# Fitting a minibinder to a DUF982 domain-containing protein

The surface this minibinder covers on its target, a DUF982 domain-containing protein, is mostly helical, with leucines and an alanine set among glutamines and charged side chains. The binder lays its first two helices across it.

Target sequence: MVVLMMECQYNMVTRGLGCFWASHIMRKLTFESVTVETRQIGTYRSIASVKEAAEFLSDDWPARHGPSYLAAQQICLDALNGERTVGEARKAFIAAAKTVDIFVQDRR

Starting binder: MSTSSIRRRLKRQYRRILRLIRRLRGQDPDLARILKRMARIILRLLRDLDGSDFDAEDFFDDDDEEEEEEEEE

The predicted pose of the binder on its target:
Amino acid sequence: MVVLMMECQYNMVTRGLGCFWASHIMRKLTFESVTVETRQIGTYRSIASVKEAAEFLSDDWPARHGPSYLAAQQICLDALNGERTVGEARKAFIAAAKTVDIFVQDRR
Amino acid sequence: MSTSSIRRRLKRQYRRILRLIRRLRGQDPDLARILKRMARIILRLLRDLDGSDFDAEDFFDDDDEEEEEEEEE
């Protein structure tokens, strides 16, 4: 376990971008869950990671692809690439969901 | 934002997605599938902007009319 990390540090520092990026992608990039409505009325989905947010944006988005949608997509891509935080991706996803009125506000 | 700006942004995002897929190198097939679908959505949006759409530009709520003096400084 430690041996693999040490070798990565020693030999890949100058070319470590690939190693850091692979390590970042292996992280789950999870965040506090966000509940949204799906296309079916009364059906909900819980999104708790950048990967799940990206999946919803690509597969299940029930509305128009407006500016807030594009911003959420871009920020999720940035987070997957290690350039933004999971919190930024969560906020952008919530903002897009609110714009099309599918965000389920959680109390307390 | 103008149609040309949106097209440029979409093309940039498309290239970033392809780069991400290449960097995954099959390590996360589920993520790769998601990214490929995102890329398809972007291509569809680009096709809609280029091909058969009319009146799309009239819905921009861009007001760089002179509300702000271009660059006051």

All structures and binding outcomes here are computer predictions, not measurements. Each mutant is made from the best design so far, called the parent, and compared with it. Mutated residues always belong to the binder, and the partners they touch belong to the target.

## R33Q, I42L and L45E

On helix 2, R33 and I42 graze target E55 and Q73, while L45 rests on H65. What happens with R33Q, I42L and L45E?

The mutant ranks worse. E45 keeps H65 and adds a hydrogen bond, but Q33 has no steady partner and the binder shifts. A new hydrogen bond does not guarantee a better interface.

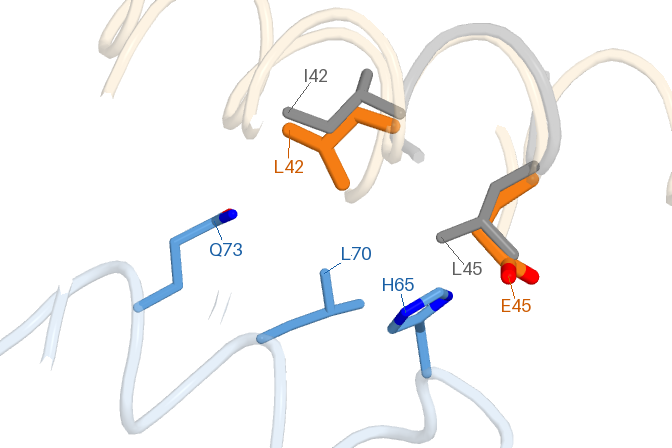
L45E and I42L near H65, L70 and Q73, with old side chains gray, new ones orange and target residues blue. Only one of the repeated predictions is pictured each time, with dashes for its possible hydrogen bonds; the text follows the consensus of the predictions, so the two can differ.

## L20M, D28G and D30F

L20 lies against target W21 and N81, loop residue D28 forms a salt bridge with K51, and D30 brushes that lysine. How do L20M, D28G and D30F fare?

They score below the parent. M20 meets L77 and N81, and F30 meets K51 and E55, but the binder moves. Losing the salt bridge, along with binder L31's packing, may outweigh these gains.

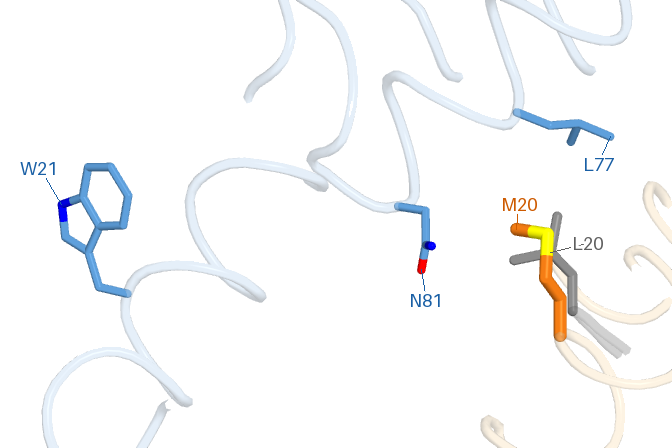
L20M beside target W21, L77 and N81.

## Q13T, R16T and L31Q

Q13 touches target Q74, R16 pairs with D78 and E83, and L31 sits against K51 and L80. What follows from Q13T, R16T and L31Q?

This mutant ranks far worse and cannot be placed reliably on the target. Giving up salt bridges and a hydrophobic contact together is a plausible cause.

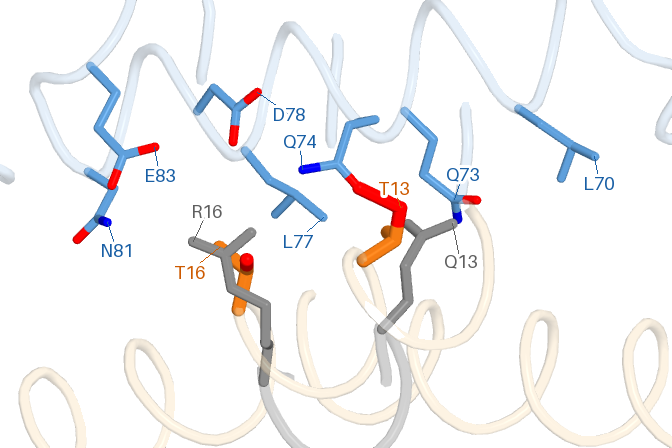
Q13T and R16T with target residues including Q74, D78 and E83.

## R9S, Q27V and L45Q

R9 hydrogen-bonds to target Q74, Q27 in the loop skims M26, and L45 leans on H65. Do R9S, Q27V and L45Q change the ranking?

It stays about level, and the parent is kept. All three new residues make only glancing contacts, suggesting that neither R9's bond nor L45's packing is essential.

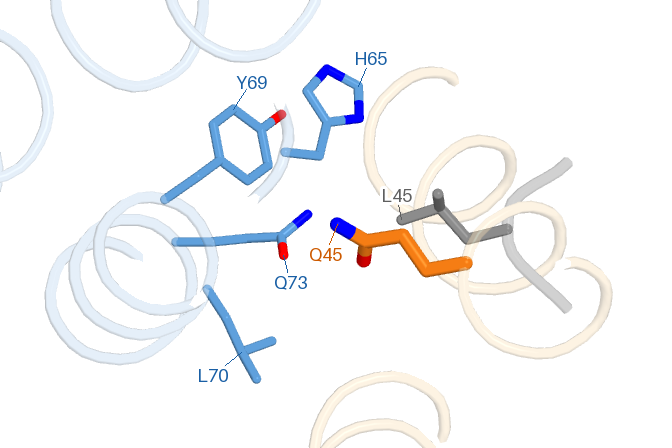
L45Q near target H65, Y69, L70 and Q73.

## R16Y, R37L and I42Y

R16 bridges to target D78 and E83, R37 bridges to D59, and I42 just reaches Q73. Where do R16Y, R37L and I42Y leave the design?

It scores below the parent, with an uncertain binding position. Removing both arginines from acidic partners may contribute, though no mutation can be singled out.

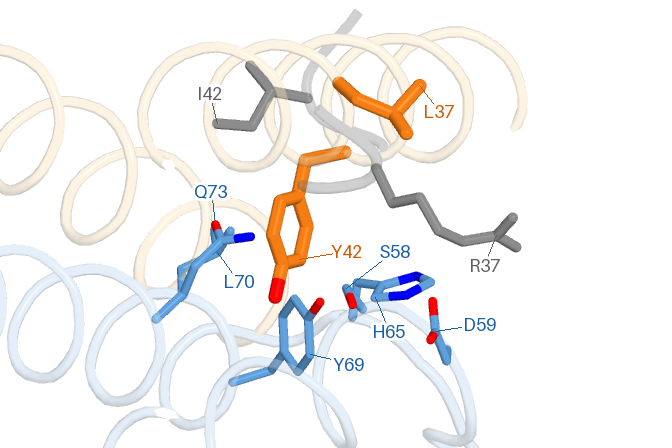
R37L and I42Y, laid onto the parent's pose, near target D59, Y69 and Q73.

## R16Y, D28W and I42Y

Suppose R16Y and I42Y come with D28W instead, replacing the aspartate that pairs with target K51. What then?

The result ranks far worse, again without a dependable pose. The lost salt bridges or the bulk of three aromatic residues could be responsible.

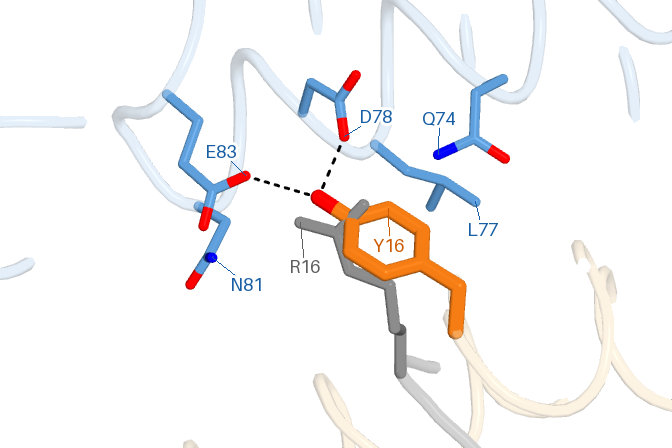
R16Y with target residues including L77, D78 and E83.

## I6R, R9A and Q13I

On helix 1, I6 has no steady partner, while R9 and Q13 both contact target Q74. What do I6R, R9A and Q13I bring?

The mutant scores above the parent and takes its place. R6 hydrogen-bonds to the backbone of H65 and lies along L70, I13 covers L70, Q73 and Q74, and A9 makes little contact. Better coverage of the nonpolar L70 may explain the joint gain.

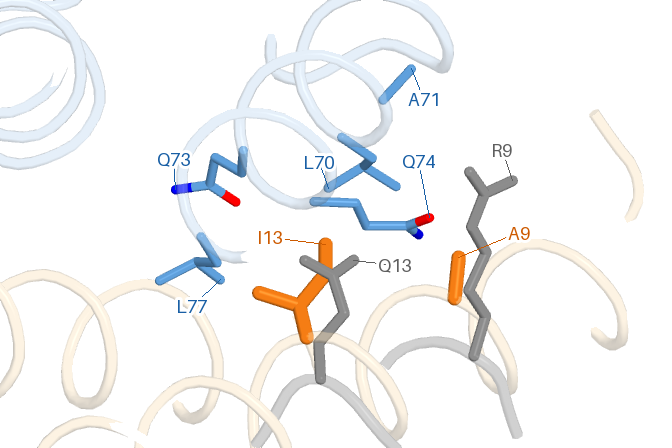
Q13I and R9A facing target L70, Q73 and Q74.

## R16D, L45D and D61R

R16 now touches target L77 and pairs with D78, L45 rests on H65, and D61 on helix 3 has no lasting contact. How do R16D, L45D and D61R compare?

They rank better, and all three carry forward. D16 hydrogen-bonds to Q74, D45 bonds to H65 while still packing against it, and R61 stays unpartnered. The new bonds may offset the like charges of binder D16 and target D78, though the contacts do not settle this.

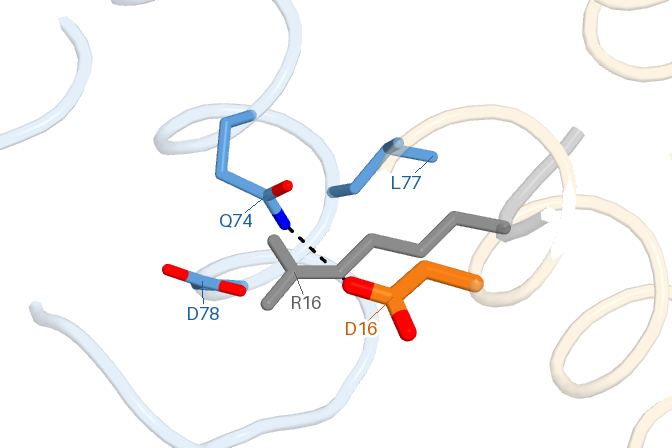
R16D beside target Q74, L77 and D78.

## R12Y, D30E and I34Y

R12 lies against target Q74, D30 grazes K51, and I34 sits over A54 and E55. What is the effect of R12Y, D30E and I34Y?

The mutant scores far below the parent. Y12 only brushes Q74, E30 still grazes K51, and Y34 keeps E55 but loses A54. Tyrosine may be too large for the spot isoleucine fills.

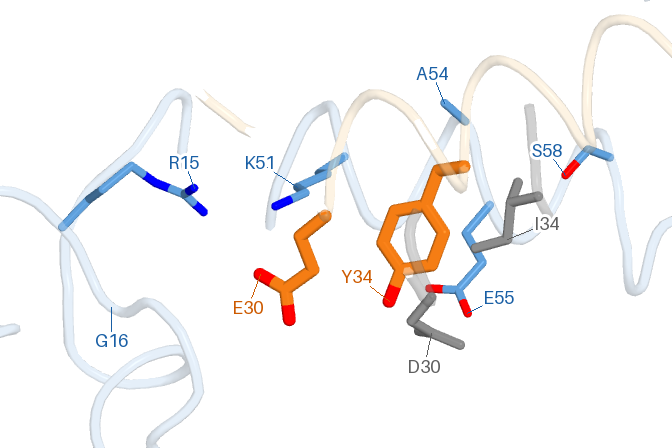
I34Y and D30E near target K51, A54 and E55.

## L20V, I42T and D53N

L20 contacts target L80, I42 skims Q73, and loop residue D53 has no regular partner. Do L20V, I42T and D53N matter?

Together they rank better, giving a new parent. V20 keeps L80, T42 and N53 make no steady contact, and binder M38 regains its packing against target A54. The helices may settle more snugly, but the contacts offer little explanation.

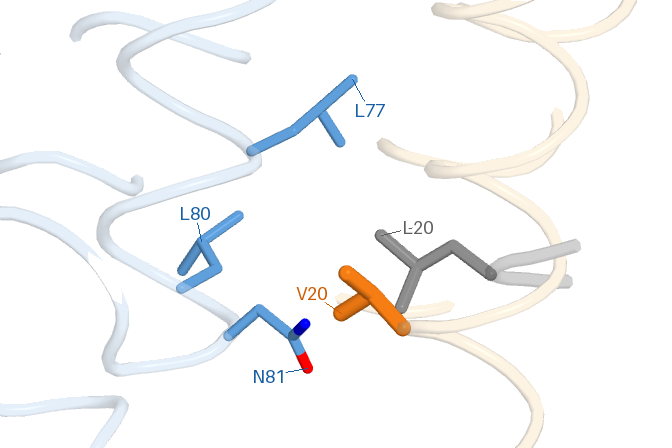
L20V near target L77, L80 and N81.

## D16K, L24V and Q27I

D16 bonds to target Q74 and touches L77 close to the acidic D78, L24 lacks a stable contact, and Q27 rests on S23. What comes of D16K, L24V and Q27I?

The ranking is essentially unchanged, so the parent stays. K16 keeps L77 and forms a salt bridge with D78, V24 remains free, and I27 grazes A22. Lost contacts with Q74, including that of binder R12, may cancel the better charge match.

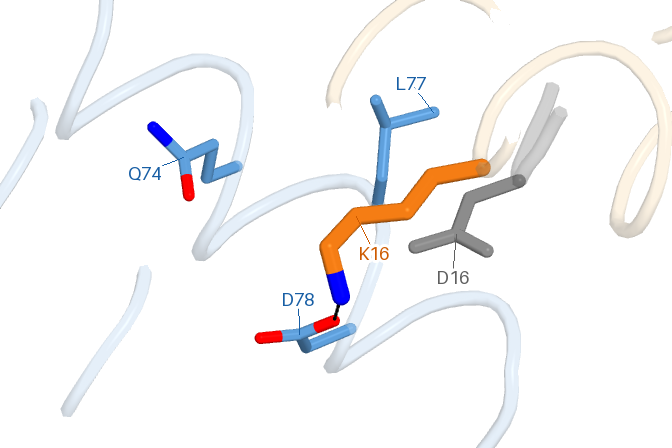
D16K with target Q74, L77 and D78.

## V20I, R25Y and L35A

V20 meets target L80, R25 in the loop has no steady partner, and L35 lightly touches L77 and L80. How does the design respond to V20I, R25Y and L35A?

It ranks worse. I20 reaches L77, L80 and N81, but neither Y25 nor A35 holds a contact. Shortening L35 may remove support between the binder's helices.

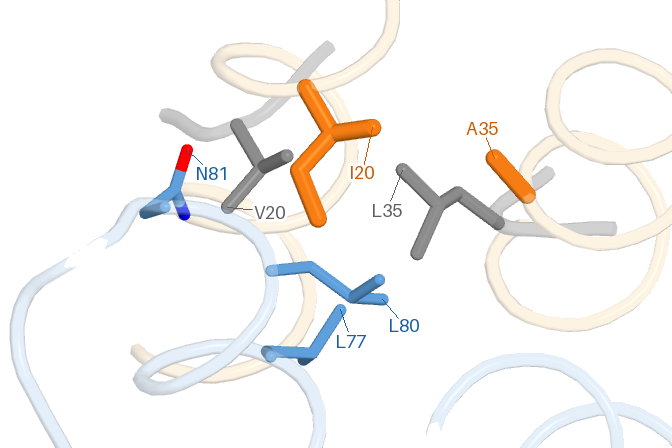
V20I and L35A near target L77, L80 and N81.

## A9L, L10Y and M38T

A9 brushes target L70, L10 packs against it, and M38 spans A54 and Q73. Where do A9L, L10Y and M38T land?

They score far below the parent. L9 and Y10 both rest on L70, but binder R6 loses it, and T38 only skims S58 and Q73. Threonine is probably too short to replace methionine here.

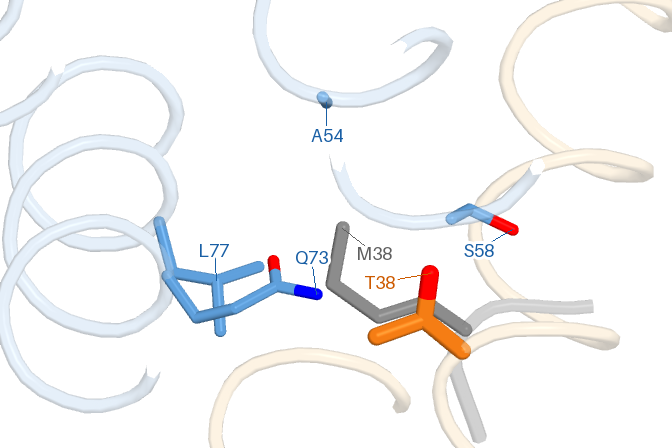
M38T among target A54, S58, Q73 and L77.

## D30A, L31Y and D45N

D30 grazes target K51, L31 lies against K51 and L80, and D45 packs and bonds with H65. What do D30A, L31Y and D45N do?

The mutant ranks far worse. A30 loses contact, N45 keeps only the hydrogen bond, and Y31 adds M26, while binder D28 loses its salt bridge to K51. The larger ring may disturb the neighbouring loop.

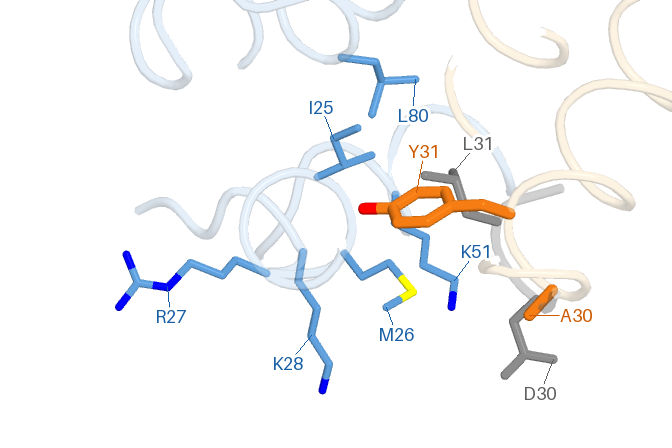
L31Y and D30A near target M26, K51 and L80.

## I13S, R23Y and I34K

I13 covers target L70 and Q74, R23 hydrogen-bonds to N81, and I34 touches K51, A54 and E55. How do I13S, R23Y and I34K turn out?

This combination scores far below the parent. S13 bonds to Q74 and K34 bridges to E55 and D59, but they give up L70 and A54, and Y23 merely grazes L17. The new polar links seem a poor trade for hydrophobic packing.

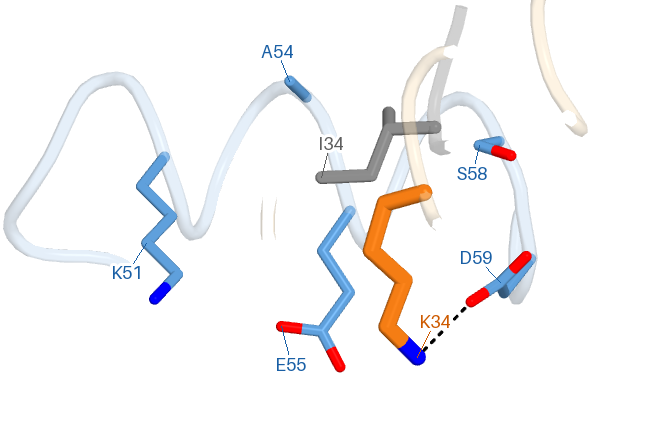
I34K beside target A54, E55 and D59.

## R6N, L31Y and M38F

R6 holds target H65 and L70, L31 meets K51 and L80, and M38 lies across A54 and Q73. What about R6N, L31Y and M38F?

The design ranks far worse. N6 loses both partners, Y31 keeps leucine's, and F38 adds L57 and S58. The missing arginine or crowding by the rigid rings could explain the drop.

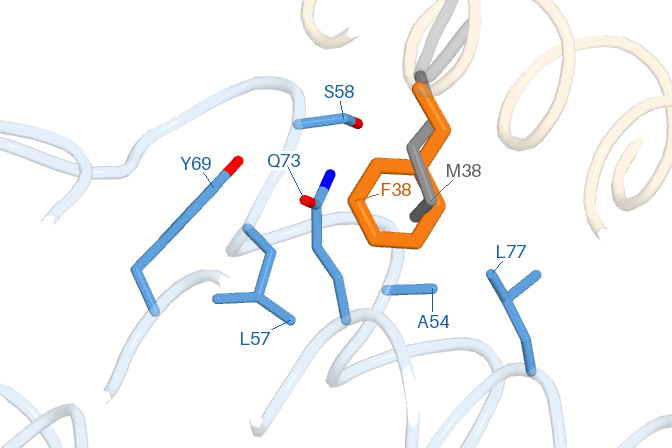
M38F among target A54, L57, S58 and Q73.

## Q27L, R37N and M38Y

Q27 rests on target S23, R37 pairs with D59, and M38 contacts A54 and Q73. What results from Q27L, R37N and M38Y?

The mutant scores far below the parent. L27 meets A22, N37 trades the salt bridge for a hydrogen bond, and Y38 adds L57, S58 and L77. The lost charge pair may matter, and a ring may touch more residues without fitting better.

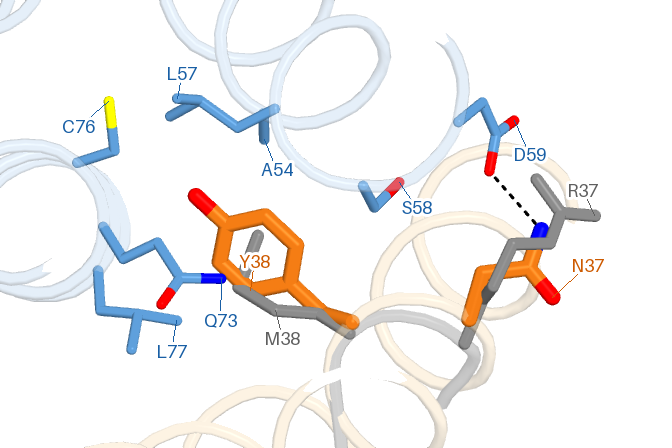
M38Y and R37N near target A54, D59, Q73 and L77.

## The resulting design and what the target wants

The best design carries I6R, R9A, Q13I, R16D, L20V, I42T, L45D, D53N and D61R. It ranks far better than the start, and its interface is predicted with confidence.

Final binder: MSTSSRRRALKRIYRDILRVIRRLRGQDPDLARILKRMARITLRDLRDLDGSNFDAEDFFRDDDEEEEEEEEE

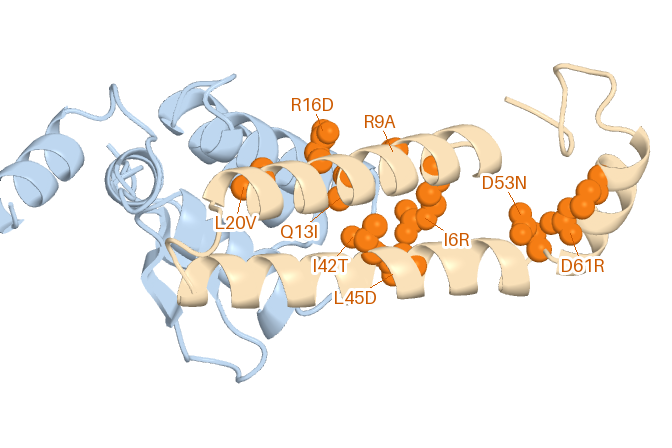
The final complex, with the target pale blue, the binder pale orange and side chains that differ from the start as orange spheres.

Because mutations come in groups, preferences at single positions are inferences. The predictions favor an aliphatic core: binder L10, I13, I17 and V20 along target L70, L77 and L80, with binder L31, I34 and M38 over target K51, A54 and Q73.

Around that core, they favor polar side chains linking binder to target: R6 and D45 to H65, R23 to N81, D28 to K51, and R37 to D59. Binder position 16 accepts either charge.

The changes to avoid, judging by the mutants that rank worse, are aromatic or polar replacements at binder positions 31, 34 and 38, and removal of the salt bridges made by D28 and R37. Extra contacts are not predicted to help when they come at the expense of this core.